Student: The target is a bacterial protein containing a Gfo/Idh/MocA-like oxidoreductase N-terminal domain, and the binder is a nanobody.

Target: MQKSKVGIIGCGKISGIYLQRCKLFEILDVVACADIDIEKAKKRVKEFNVPKACSVEELLCDGEIEIIVNLTIPQAHAEENVGQR

Starting nanobody: QVQLQESGGGLVQTGGSLRLSCKASGRTSSLTQMAWSRQAPGKQREFVASIVYLRSFPYYSGSVKGRFTVSRDNAKETVYLQMNDLKPEDSAVYYCAAVGGGIIARRVRFFAYWGRGTQVTVSS

What does the site look like?

Tutor: With each chain numbered sequentially, the binder's CDR3 runs along the target's E66 to N70, making backbone hydrogen bonds through G102, I104 and R106. CDR2 covers the target helix bearing V56 and L60, and CDR1 reaches the target's Q75. All structures and outcomes here come from a predictive model, and none is confirmed by experiment. Each round mutates the incumbent, the best binder so far.

Student: What does Q33A+F110W do?

Tutor: Predicted binding is much weaker. In CDR3, W110 gains a hydrogen bond to the target's E66 and stays against I67, but binder R107 loses its salt bridge to E66. Position 33, in CDR1, has no lasting target contact either way. Neither mutation can be singled out.

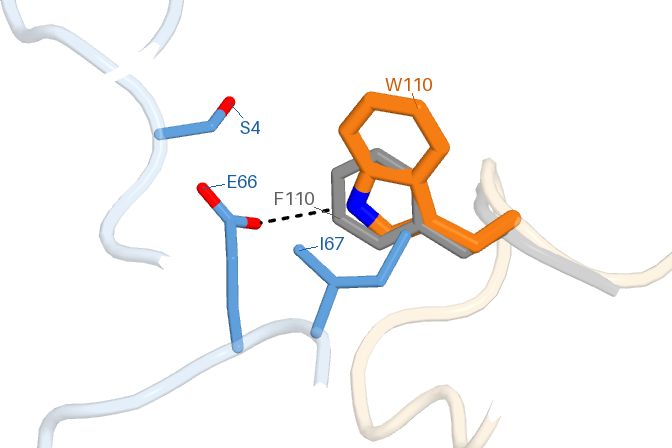
F110W near the target's S4, E66 and I67, with the old side chain gray, the new one orange and target residues blue. Each close-up shows one of several predicted models, with close polar atoms joined by dashes; a bond that most other predictions lack is treated as absent in the text.

Student: And Y59L, in CDR2?

Tutor: Predicted affinity is essentially unchanged, so the incumbent stays. Tyrosine rests against the target's L60 and hydrogen bonds to its backbone, whereas leucine only grazes it. Binder R106 picks up a bond to that backbone, perhaps compensating.

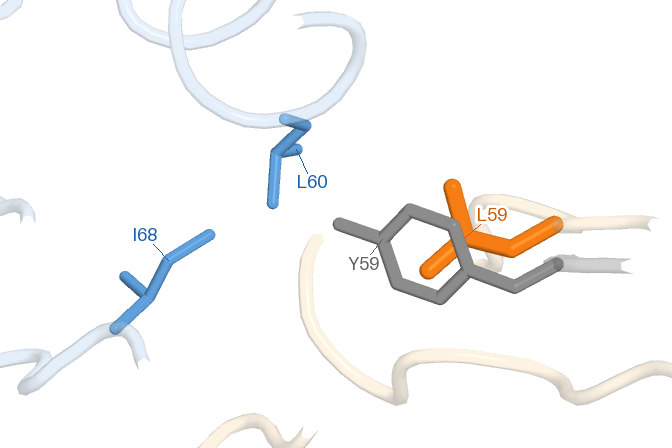
Y59L beside the target's L60 and I68.

Student: How does R109T fare?

Tutor: Predicted affinity falls. This CDR3 arginine forms a salt bridge with the target's E66. Threonine is short and uncharged and keeps no regular contact, so the lost charge pair is the likely cost.

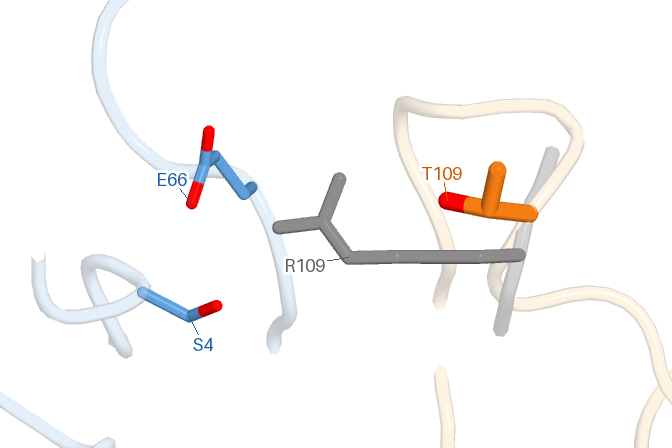
R109T with the target's S4 and E66.

Student: What about S30T+I104M?

Tutor: It is far inferior by the score. Position 30 in CDR1 only brushes the target's Q75 before and after. M104 keeps the backbone bond to the target's I68 and extends to N70, but binder Y59 leaves L60 and binder R55 loses its salt bridge to E57. The longer side chain may disturb CDR2, though the pair leaves that open.

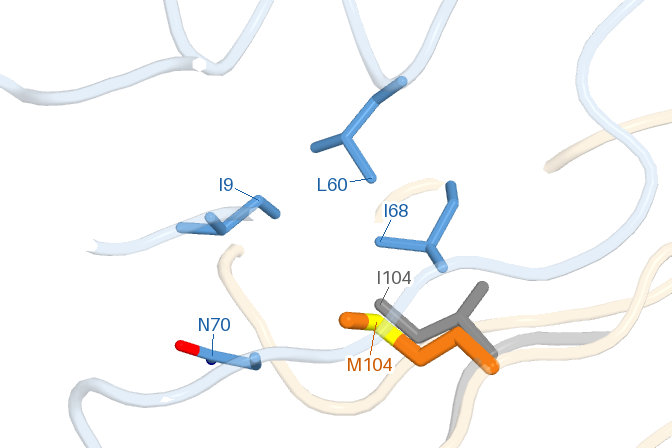
I104M among the target's I9, L60, I68 and N70.

Student: What happens with V52A+F110W?

Tutor: Predicted binding is stronger, and this becomes the incumbent. W110 hydrogen bonds to the target's E66, which phenylalanine's ring cannot do, while still lying against E66 and I67. CDR2 position 52 makes no persistent contact, yet binder L54 now meets the target's L60 as Y59 leaves it. F110W also appears in the first round, so its effect seems to depend on its partner.

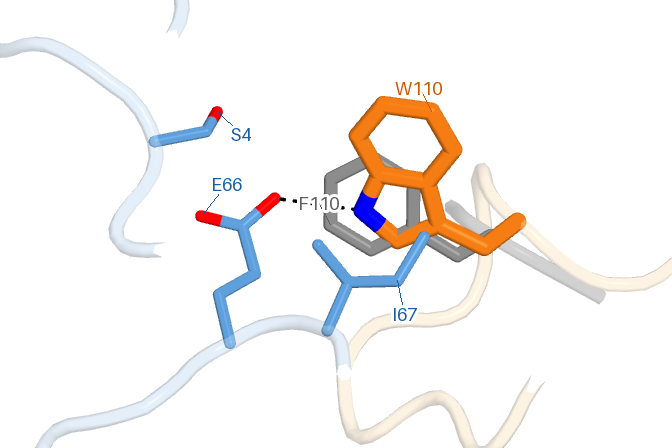
F110W alongside the target's S4, E66 and I67.

Student: What follows from R55S+I104V?

Tutor: Predicted affinity drops steeply. Serine loses the contact that CDR2's R55 makes with the target's V56. Valine keeps isoleucine's backbone bond and contact with the target's I68, with one carbon fewer. Either shortening could leave the surface less well covered.

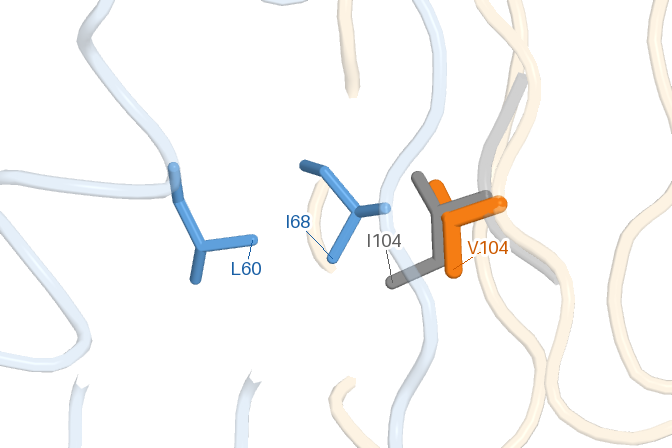
I104V next to the target's L60 and I68.

Student: And T32S+Y59G?

Tutor: That is predicted to destabilize the complex. The binder gives up T32's faint touch on the target's I73 and Y59's contact with G63. Glycine may also make CDR2 more flexible, but the two effects cannot be separated.

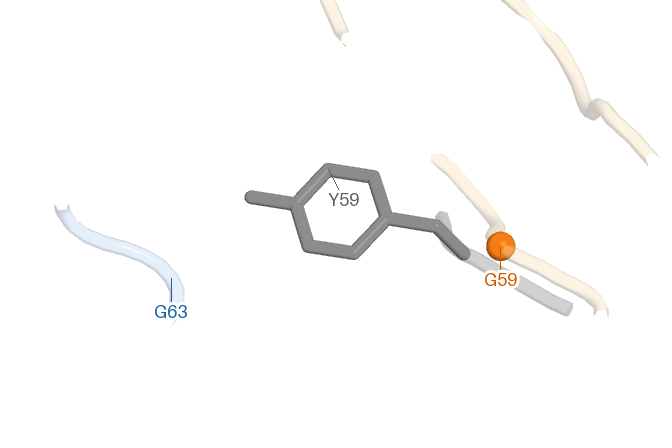
Y59G opposite the target's G63.

Student: How about Q33A+Y59F?

Tutor: Predicted affinity rises, and both mutations carry forward. F59 stays against the target's G63, so the ring appears sufficient without its hydroxyl. A33 still has no regular contact, while binder R107 now forms a salt bridge with the target's E66. The contacts don't reveal which mutation helps, but Q33A, also present in the first round, is evidently tolerated here.

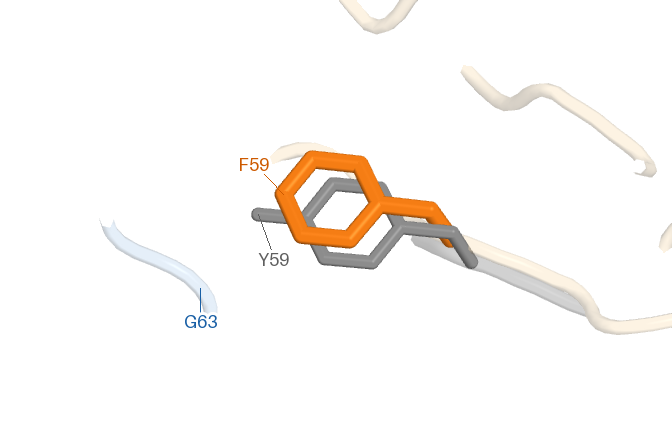
Y59F with the target's G63.

Student: What does A112D do?

Tutor: It is predicted to stabilize the complex and joins the incumbent. Alanine at this CDR3 position has no sustained contact, whereas aspartate forms a salt bridge with the target's R85. Binder W110 also meets R85 and binder I103 reaches V82, although R107's salt bridge to E66 disappears. The new charge pair plausibly draws this end of the target against the loop.

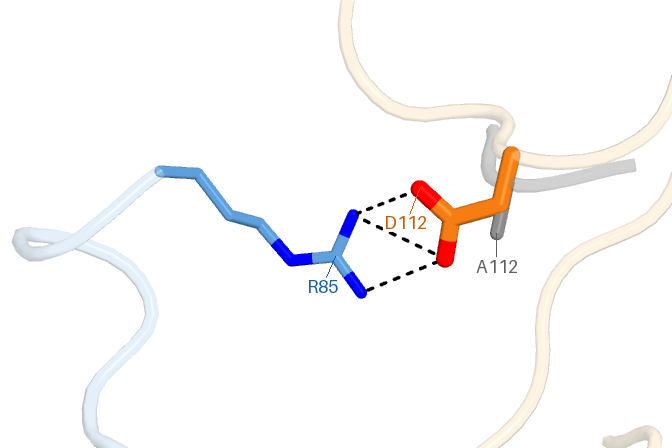
A112D and the target's R85.

Student: And R107K+W110V?

Tutor: Predicted affinity is far lower. K107 gains a salt bridge with the target's E66 and a hydrogen bond to S4. V110 keeps the target's I67 but loses the E66 hydrogen bond and R85 contact, and binder I103 leaves I67 and V82. Removing the large ring probably costs more than lysine adds, though neither is tested alone.

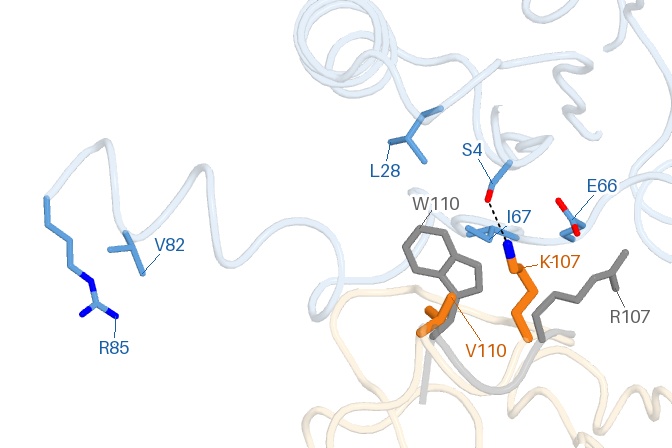
W110V and R107K amid the target's S4, L28, E66, I67, V82 and R85.

Student: What about R107H+R109Y?

Tutor: Predicted binding is weaker. H107 still leans on the target's E66, while Y109 loses arginine's light contacts with S4, I27, E66 and R85. Less positive charge near the acidic E66 may matter, consistent with R109T.

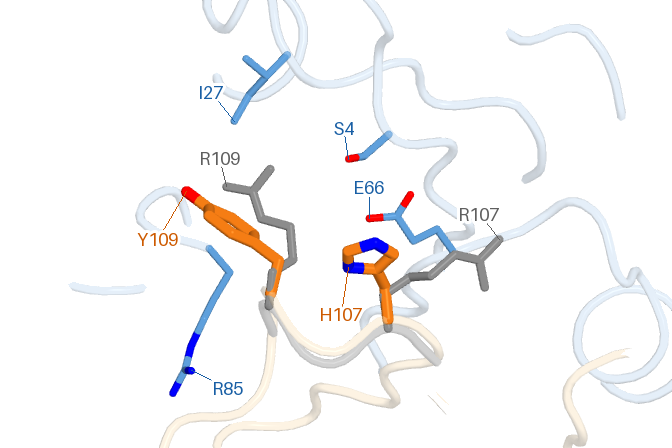
R109Y and R107H near the target's S4, I27, E66 and R85.

Student: How does G102W+R106M turn out?

Tutor: It is greatly inferior by the score, and the model cannot place the binder reliably, so the new contacts are unknown. In the incumbent, G102 bonds to the backbone of the target's N70, and R106 to the backbones of L60, D62, I65 and E66. Tryptophan may not fit, and methionine lacks arginine's side-chain hydrogen bond donors.

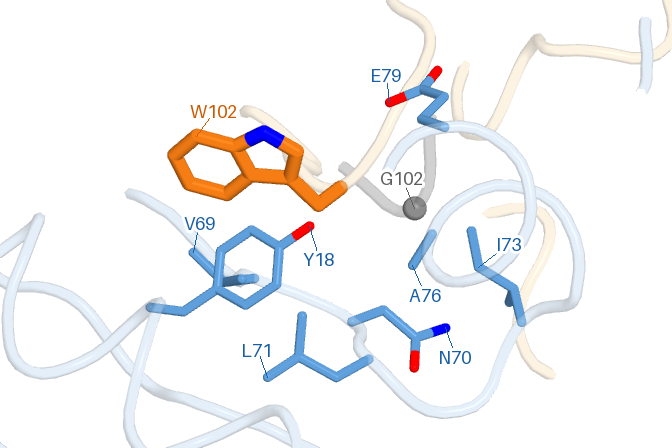
G102W with the target's V69, N70, I73 and A76.

Student: And I104Y+A105Y?

Tutor: Predicted affinity falls sharply. Y104 keeps the backbone bond and contact with the target's I68, and Y105 lies against I67, where alanine merely skims E66. However, binder I103 shifts from the target's I67 and V82 to V69, and binder S29 loses its bond to Q75. The added bulk may force a poorer fit.

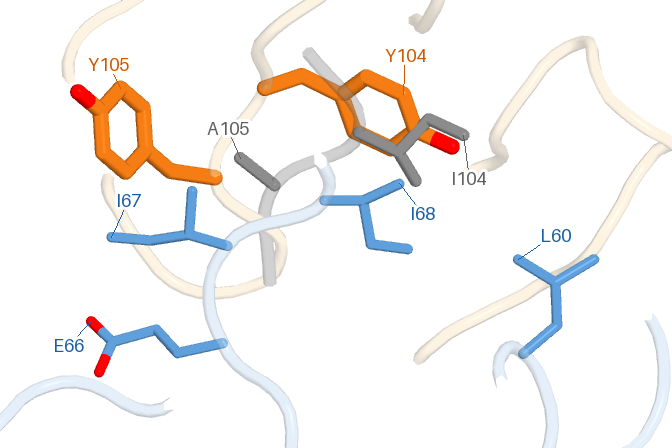
I104Y and A105Y by the target's L60, E66, I67 and I68.

Student: What does I104M do alone?

Tutor: Predicted affinity is lower. Methionine retains isoleucine's interactions with the target's I68 and adds a contact with N70, so the contacts don't explain the loss. Isoleucine's branched shape, which favors an extended backbone, may suit this spot better than a flexible chain.

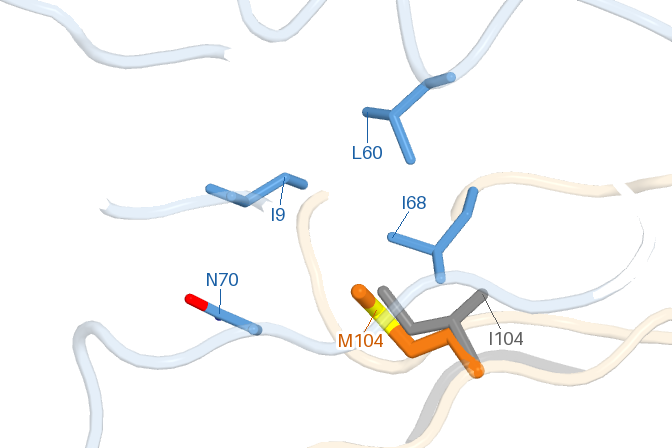
I104M surrounded by the target's I9, L60, I68 and N70.

Student: What comes of L54H+G102N?

Tutor: It is predicted to destabilize the complex severely. H54, like leucine, only lightly touches the target's V56, L60 and N70. N102 keeps the backbone bond to N70 and meets the target's I73 and A76, but binder S29, R55 and I103 lose Q75, V56 and V82 respectively. A side chain at 102 may wedge the partners apart, although histidine could contribute.

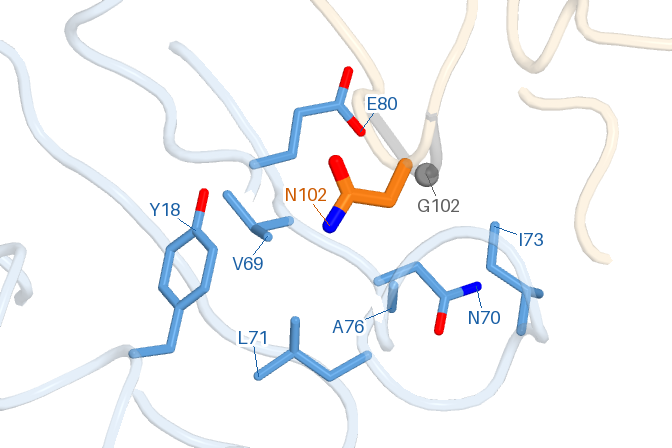
G102N near the target's N70, I73 and A76.

Student: And R55K+I104M?

Tutor: Predicted binding is much weaker. M104 again touches the target's I68 and N70, while K55 loses arginine's contact with V56 and only grazes L60. The fall exceeds that of I104M alone on the same incumbent, suggesting that lysine's charge cannot replace arginine's reach and shape.

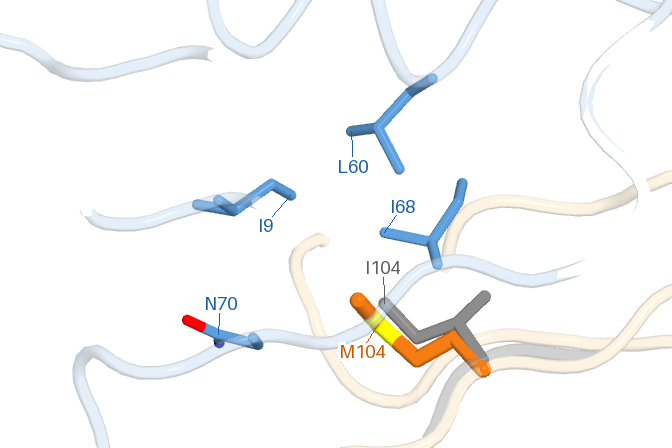
I104M beside the target's I9, L60, I68 and N70.

Student: Which design is best overall?

Tutor: The one carrying Q33A+V52A+Y59F+F110W+A112D. Its predicted affinity is far higher than the starting nanobody's, and its interface is modelled with confidence.

Final nanobody: QVQLQESGGGLVQTGGSLRLSCKASGRTSSLTAMAWSRQAPGKQREFVASIAYLRSFPFYSGSVKGRFTVSRDNAKETVYLQMNDLKPEDSAVYYCAAVGGGIIARRVRWFDYWGRGTQVTVSS

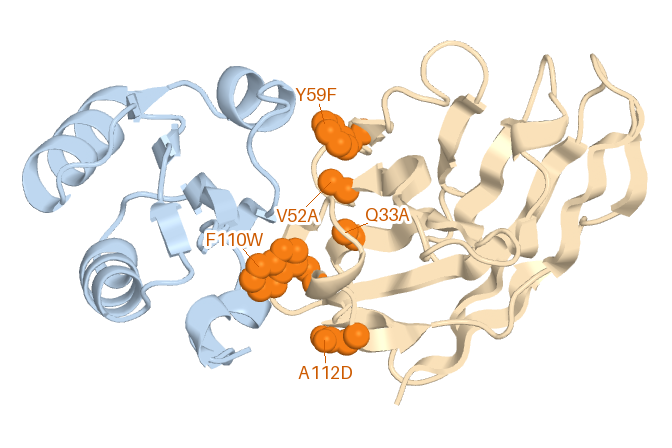
The whole final complex, with the target pale blue, the binder pale orange and side chains that differ from the start as orange spheres.

Student: So what does this target want from a binder?

Tutor: The predictions favor a CDR3 that pairs with the target's backbone from E66 to N70, with glycine at 102, isoleucines at 103 and 104 against the target's V82, I67 and I68, and R106 bonding to the neighboring backbone. They favor arginines at 107 and 109 near the target's E66, tryptophan at 110 spanning E66, I67 and R85, and aspartate at 112 opposite R85. In CDR2, they favor R55 against the target's V56, F57 over L60 and C61, and a ring at 59 beside G63, while CDR1's S29 holds Q75.

They argue against bulk at binder positions 102, 104 and 105, methionine at 104, shrinking 110, and replacing R55 or R109. Most of that evidence comes from paired mutations, with only A112D, R109T and I104M showing a gain or loss on their own. Extra contacts alone do not guarantee stronger predicted binding.